Mutating a nanobody against a VapC family toxin

The target was a bacterial VapC family toxin from a type II toxin-antitoxin system.

Target sequence: MCWLICCANIPAVAWFDALHEDEELAVSGYVVMELIQGCRNKAEQDRVQRELATYGVVWLSSTDCDQALDVFATYRFSHNAGVLDVLIGQTAVALGVPLHTFNQRHYSFIPGVQTIQPYTKSG

Starting nanobody, numbered sequentially rather than by an antibody scheme: DVQLVESGGGVVQPGGSLRLSCVASGYTSSIAVAGWYRQAPGKEREKVAHIYSGGKAGYADSAKGRFTISRDESKNTVYLQMNSLRPEDTAAYYCRAIMTFNPSIYWGQGTLVTVSS

Modelled complex:
Amino acid sequence: MCWLICCANIPAVAWFDALHEDEELAVSGYVVMELIQGCRNKAEQDRVQRELATYGVVWLSSTDCDQALDVFATYRFSHNAGVLDVLIGQTAVALGVPLHTFNQRHYSFIPGVQTIQPYTKSG
Amino acid sequence: DVQLVESGGGVVQPGGSLRLSCVASGYTSSIAVAGWYRQAPGKEREKVAHIYSGGKAGYADSAKGRFTISRDESKNTVYLQMNSLRPEDTAAYYCRAIMTFNPSIYWGQGTLVTVSS
Repeated sequence: MCWLICCANIPAVAWFDALHEDEELAVSGYVVMELIQGCRNKAEQDRVQRELATYGVVWLSSTDCDQALDVFATYRFSHNAGVLDVLIGQTAVALGVPLHTFNQRHYSFIPGVQTIQPYTKSG
Repeated sequence: DVQLVESGGGVVQPGGSLRLSCVASGYTSSIAVAGWYRQAPGKEREKVAHIYSGGKAGYADSAKGRFTISRDESKNTVYLQMNSLRPEDTAAYYCRAIMTFNPSIYWGQGTLVTVSS
């Protein structure tokens, strides 16, 4: 099964503990940006980037970005939509796969997104 | 548009080997993640193996120790080396890929593998 991982504002260590070696992962470049943004220092960033280097990273097409813009504009004020959250959610929609995240409420308003909490050893 | 074309299927005796190839062509970026799936008659499609652009690979229990997935990024090609083949490996084998840019899921049309004496 293929799934997308998003751990916005979650420490990189907890995010990596949620990964399962027998499943396919699609890692969004926007998720990588969110993970780096959440790092406390360069050492933490280097660790995150080393772990992610073993995976593949995907980016939205221009058509998918146009759809993300429409979603952002529609929900910006009604749901306090975040820019990266919408881009991450649209990546899951474009792939037609569940979005694995500890922050399901950040994405629940995005049409077509299905969120799943990762397998938790640490919550 | 992106097309995946499998080759290398055929008929082989039990204990034999085959190497499947999957070539991505058309307007493409590099392959972000690719996999091999199979479907035997009357059964559901199941994953056999996957490989990421970074080189990390995973295998279904039925394939571990016998099959090896690999890739040649310069040719946008993914391989499945199948050794110690058994009659239970008889199936249509499908390539699946997600590209780095334009994240749709792509499927090949399949290549048939028959293991029989």

All structures and binding effects described here were computed, and none was measured.

The first design combined I98Y and F101M in the nanobody's CDR3 loop. Ile98 had rested against the target's Cys2 and Leu95, and Phe101 against its Leu60 and Ser61. Computed binding went down, and the starting sequence remained the baseline, the best design so far. No reliable bound structure emerged, so the contacts could not explain the loss or assign it to either mutation.

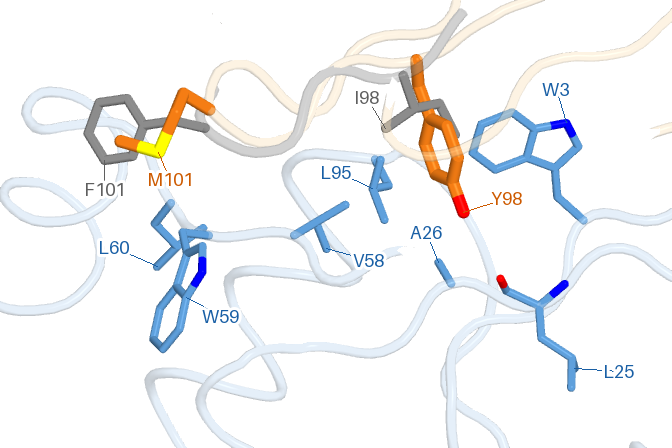
I98Y and F101M near target Val58, Trp59, Leu60 and Leu95, with old side chains gray, new ones orange and target residues blue. These views use one predicted model apiece and draw its polar contacts as dashes; only those that persist from model to model count as bonds in the text.

Y52G removed a side chain from CDR2. The binder's Tyr52 had hydrogen-bonded to the backbone of target Glu23 and Leu25 while lying against Glu24, Leu25 and Tyr55. The design ranked lower and was dropped. Its placement on the target was uncertain, but glycine offers neither a ring nor a hydroxyl, and losing them was a plausible cause.

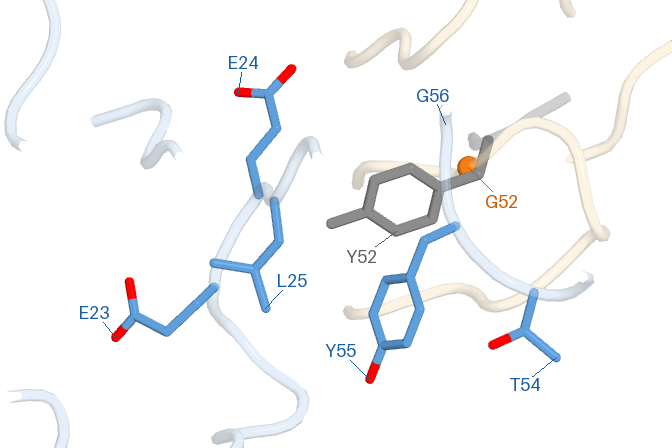
Y52G beside target Glu23, Glu24, Leu25 and Tyr55.

S104W put a large aromatic group in CDR3, where Ser104 had only grazed target Ala94 and Leu95. Predicted binding was about the same, and the baseline stood. The tryptophan merely brushed Leu95, suggesting that its extra surface found little to cover.

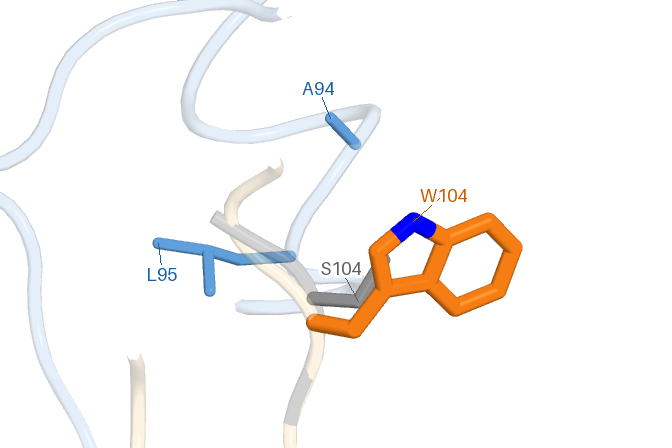
S104W beside target Ala94 and Leu95.

K56R exchanged one positive residue for another in CDR2. Lys56 had lain against target Thr54 and Tyr55 and hydrogen-bonded to the latter. The result was a predicted gain, and this design became the baseline. Arg56 still touched both residues, but now bonded to Thr54, including backbone to backbone, and formed a salt bridge with target Glu51. Elsewhere, the binder's Pro103 lost contact with target Val58. Arginine's longer reach and broad, hydrogen-donating tip may have suited this polar patch.

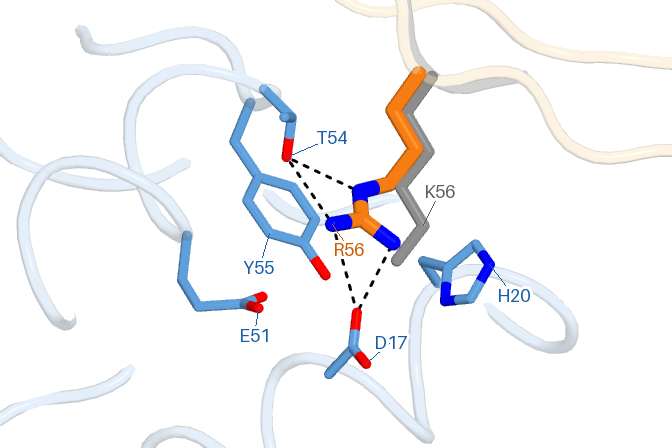
K56R with target Glu51, Thr54 and Tyr55.

The next design paired V33I in CDR1 with R96H in CDR3. Val33 had scarcely reached target Leu25, while Arg96 had formed a salt bridge with target Glu24. Computed binding went up, and both mutations joined the baseline. Ile33 settled against target Ala26, and His96 held Glu24 through a hydrogen bond instead. The extra carbon of isoleucine may have improved the nonpolar fit, although neither mutation was made alone and neither could take the credit.

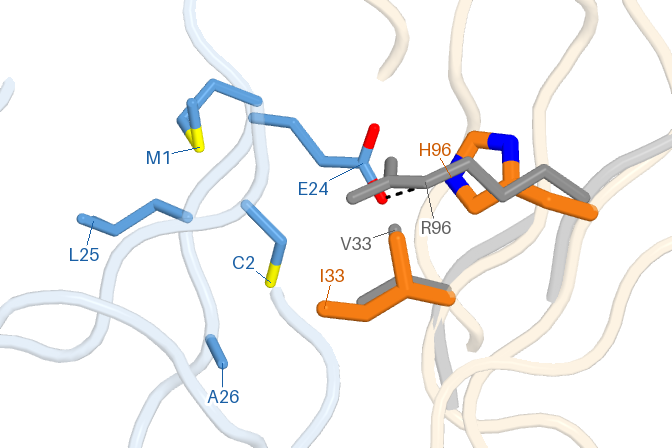
V33I and R96H near target Glu24, Leu25 and Ala26.

R56K restored the original lysine, replacing an arginine that bridged to target Glu51, bonded to Thr54 and leaned on Thr54 and Tyr55. The design ranked about level with the baseline, which kept Arg56. Lysine touched Thr54 and hydrogen-bonded to Tyr55, without the salt bridge. Arginine's earlier advantage therefore seemed to depend on the rest of the sequence.

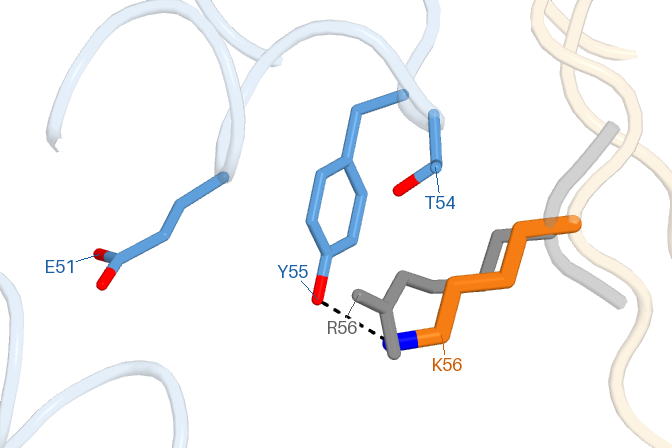
R56K with target Glu51, Thr54 and Tyr55.

T100D introduced a negative charge into CDR3, where Thr100 had shared a backbone hydrogen bond with target Trp59. There was no clear predicted change, and threonine stayed. Asp100 made the same bond, which probably explained the tolerance, since main-chain atoms survive such a swap. The binder's Gly54 also gained a backbone bond to target Tyr55, its Phe101 shifted from target Trp59 to Ser61, and its Tyr52 lost touch with target Gly56.

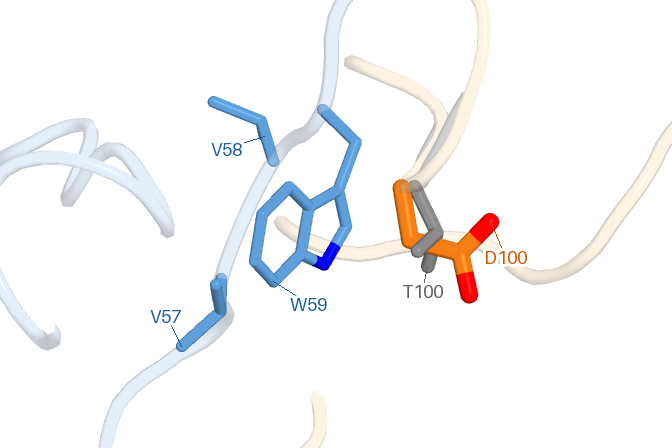
T100D alongside target Val57, Val58 and Trp59.

Y52R and F101L replaced two aromatic residues at once. In this baseline, Tyr52 bonded to the backbone of target Leu25 and nestled against Leu25, Tyr55 and Gly56, while Phe101 lay on target Trp59. A large predicted loss followed, and neither mutation was kept. The complex could not be modelled with confidence. A flexible, charged arginine may have been a poor substitute for the tyrosine ring, but its effect could not be separated from that of Leu101.

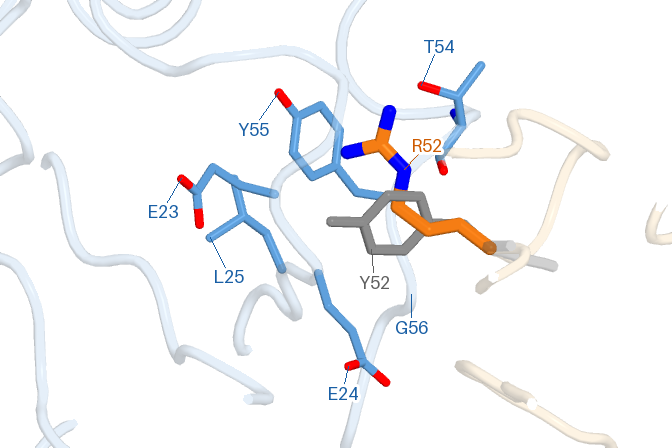
Y52R among target Leu25, Tyr55 and Gly56.

Another design combined I33Y with Y52G, adding a ring in CDR1 and removing one from CDR2. Ile33 had touched target Ala26, and Tyr52 had engaged target Leu25, Tyr55 and Gly56. It ranked far lower, leaving the baseline in place. No dependable binding arrangement was found. The new tyrosine apparently did not compensate for the missing one, and whether it did harm of its own remained unknown.

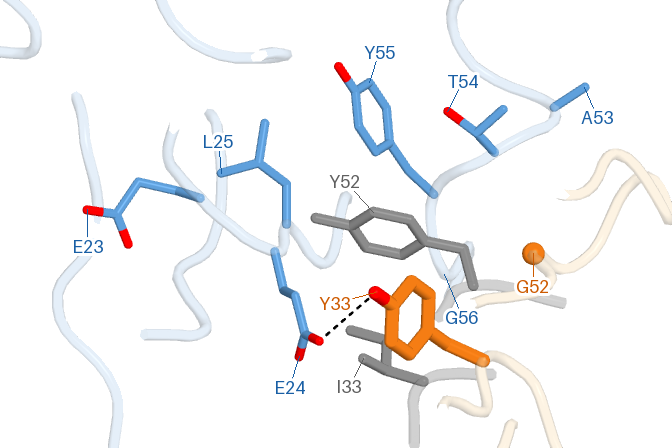
I33Y and Y52G near target Glu24, Leu25, Tyr55 and Gly56.

H96V placed a small nonpolar side chain where the binder's His96 had hydrogen-bonded to target Glu24. Computed binding held roughly steady, and histidine was retained. Val96 made no lasting contact with the target, which suggested that the bond from this position contributed little overall. A hydrogen bond at an interface often only replaces one that each partner had made with water.

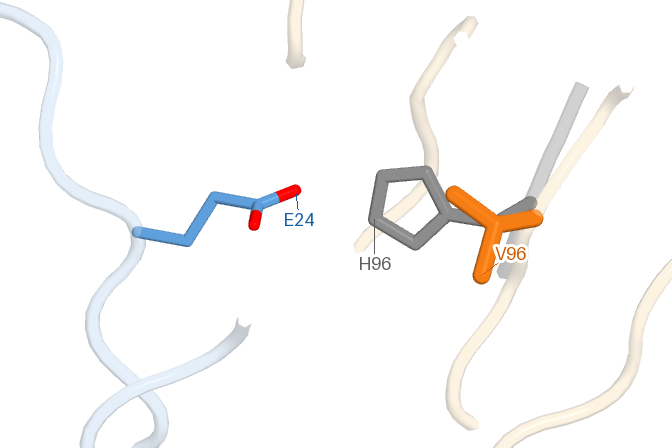
H96V opposite target Glu24.

Y52L substituted an aliphatic side chain for the binder tyrosine that bonded to the backbone of target Leu25 and fitted against Leu25, Tyr55 and Gly56. Computed binding went down sharply, and the mutation was discarded. Leu52 touched target Thr54 and Tyr55 but no longer held Leu25. The binder's Lys47 also stopped resting on target Asp22, and its Arg56 and Lys64 lost their salt bridges to target Glu51 and Glu21, respectively. Hydrophobicity alone seemed insufficient here, and the tyrosine may have helped to seat the surrounding interface.

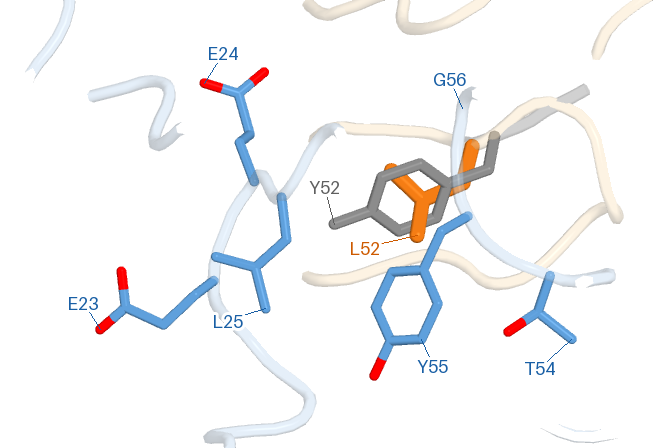
Y52L among target Leu25, Thr54 and Tyr55.

Y52V was then combined with N102L in CDR3. Tyr52 had spanned target Leu25, Tyr55 and Gly56, while Asn102 had made a backbone bond with target Trp59 and touched Ser61. This pair ranked lower and was not carried forward. Val52 reached only Tyr55, and Leu102 had no persistent partner. The binder's Ala32 and Lys47 lost their packing against target Gly56 and Asp22, and its Arg56 lost the bridge to Glu51. The pattern resembled that of Y52L, consistent with a cost for removing tyrosine, though N102L may have contributed.

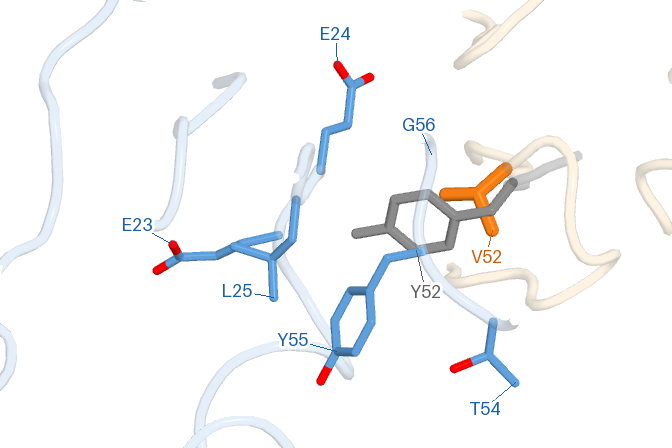
Y52V among target Leu25, Tyr55 and Gly56.

A32S added a hydroxyl in CDR1, where Ala32 had sat against target Gly56. The design ranked higher and became the baseline. Ser32 hydrogen-bonded to the backbone of target Val57. In addition, the binder's Lys47 gained packing and a salt bridge with target Glu24, and its Gly54 formed a backbone bond with target Tyr55. Serine was probably small enough to fit close to the target's main chain while supplying a polar group that alanine lacked.

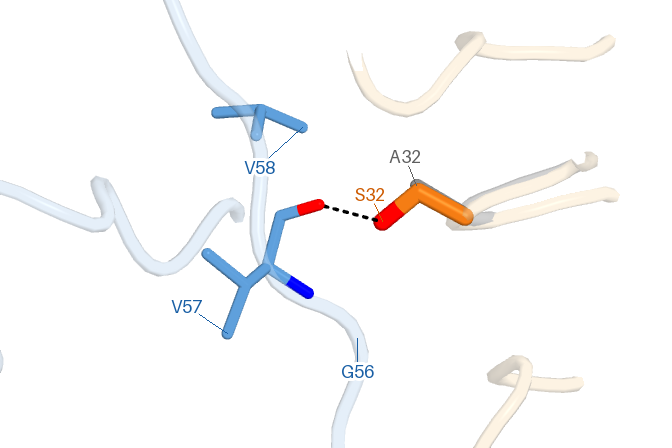
A32S beside target Gly56, Val57 and Val58.

S32A and F101S came together in the following design. Ser32 had bonded to the backbone of target Val57, and Phe101 had rested on target Trp59. The outcome was a predicted loss, so the baseline kept both residues. Ala32 only skimmed the target from Gly56 to Val58, Ser101 hardly reached Trp59, and the binder's Pro103 lost a backbone bond to target Leu95. Undoing the favorable A32S likely accounted for some of the loss, while the cost of removing the phenyl ring was not isolated.

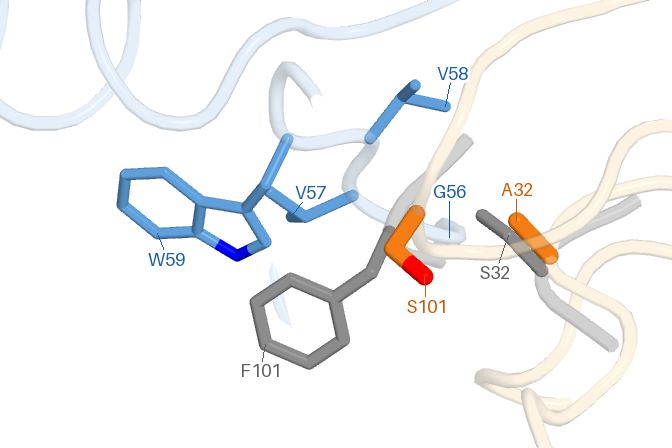
S32A and F101S along target Gly56, Val57, Val58 and Trp59.

Y59G removed a different CDR2 tyrosine, one that had made only glancing contact with target Glu21 and Asp22. The ranking was essentially unchanged, as was the baseline. Gly59 formed a backbone bond with Glu21, while the binder's Pro103 lost contact with target Ala94. Unlike the ring at position 52, this one appeared dispensable, probably because it had been so lightly engaged.

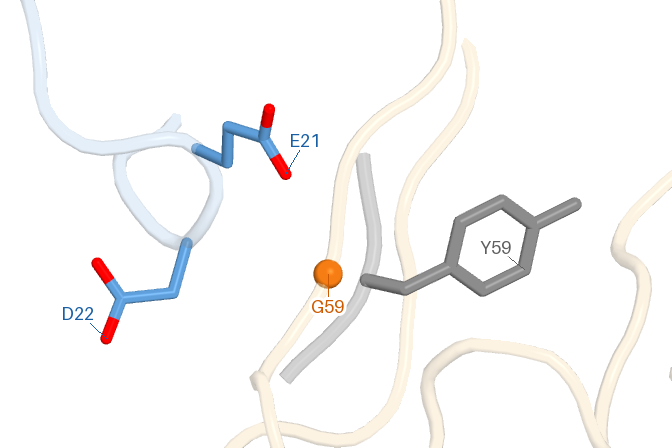
Y59G near target Glu21 and Asp22.

G54K added a long, charged side chain to CDR2, where Gly54 had bonded backbone to backbone with target Tyr55. Computed binding went down, and glycine stayed. Lys54 lacked that bond and just grazed target Ala53. The binder's Arg56 lost its backbone bond to target Thr54, and its Lys47 let go of target Glu24. New contacts from binder Asn102 and Pro103 around target Trp59 did not make up the difference. Glycine's small size and backbone freedom may have been what allowed the two chains to approach closely.

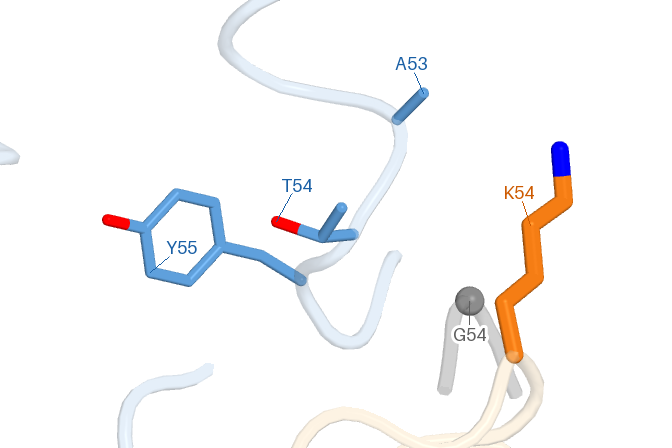
G54K beside target Ala53, Thr54 and Tyr55.

I98N and S104T altered CDR3 together. Ile98 had pressed against target Leu4 and Leu95, whereas Ser104 had lightly touched target Ala94 and Leu95. The design ranked lower and was set aside. Asn98 made only faint contact with target Val58 and Leu95, and Thr104 made none consistently. The binder's Pro103 gained contact with Val58, but its Tyr37 and His96 came away from target Trp3, and its Lys47 lost the bridge to Glu24. Placing a polar amide among leucines was a likely cause, although the pairing left this unproven.

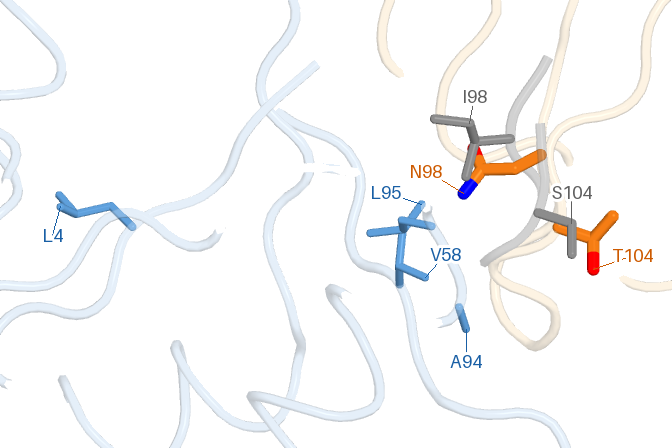
I98N and S104T near target Leu4, Val58, Ala94 and Leu95.

Y52D put a short acidic residue in place of the binder's Tyr52, which bonded to the backbone of target Leu25 and lay against Leu25 and Tyr55. The predicted loss was large, and tyrosine was retained. There was no trustworthy bound structure to inspect. Aspartate presumably could not fill the ring's space, and its charge may have been unwelcome near the target's acidic stretch from Glu21 to Glu24.

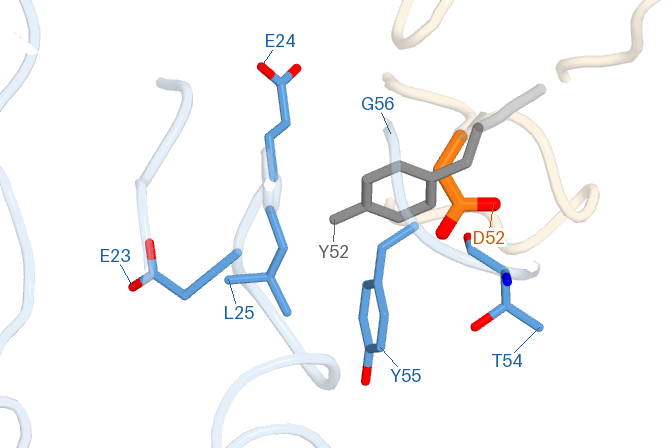
Y52D among target Glu23, Glu24, Leu25 and Tyr55.

The best design overall carried A32S, V33I, K56R and R96H. It ranked far higher than the starting nanobody in predicted binding, and its interface was modelled with moderate confidence.

Final sequence: DVQLVESGGGVVQPGGSLRLSCVASGYTSSISIAGWYRQAPGKEREKVAHIYSGGRAGYADSAKGRFTISRDESKNTVYLQMNSLRPEDTAAYYCHAIMTFNPSIYWGQGTLVTVSS

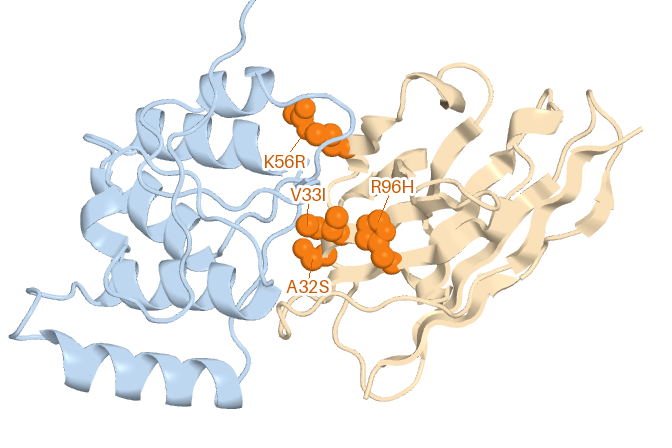
The whole final complex, with the target pale blue, the binder pale orange and the side chains that differ from the start as orange spheres.

The predictions favored, above all, tyrosine at binder position 52, where it lay against target Leu25 and Tyr55 and hydrogen-bonded to the Leu25 backbone. Glycine, leucine and aspartate each ranked lower as single mutations, as did the paired designs containing arginine or valine. Along the target's stretch from Thr54 to Val57, the predictions favored close hydrogen bonding, with a small polar serine at binder position 32 and glycine rather than lysine at 54. Arginine was preferred at 56, although lysine did about as well in a later background.

The favored binder also met nonpolar target surface with nonpolar side chains: Ile33 on target Ala26, Ile98 on Leu4 and Leu95, and Phe101 on Trp59. The evidence for these came only from paired mutations. In the final model, binder Lys47 and Lys64 complemented the target's acidic loop, Tyr37, Ile105 and Trp107 gathered around target Trp3, and Pro103 lay against target Leu60, Ala94 and Leu95, but none of those binder positions was varied.

Binder positions 59, 96, 100 and 104 each tolerated a very different side chain without a predicted gain. The changes to avoid, by these predictions, were replacing Tyr52, crowding position 54 and, less certainly, trading the hydrophobic residues at 98 and 101 for small polar ones.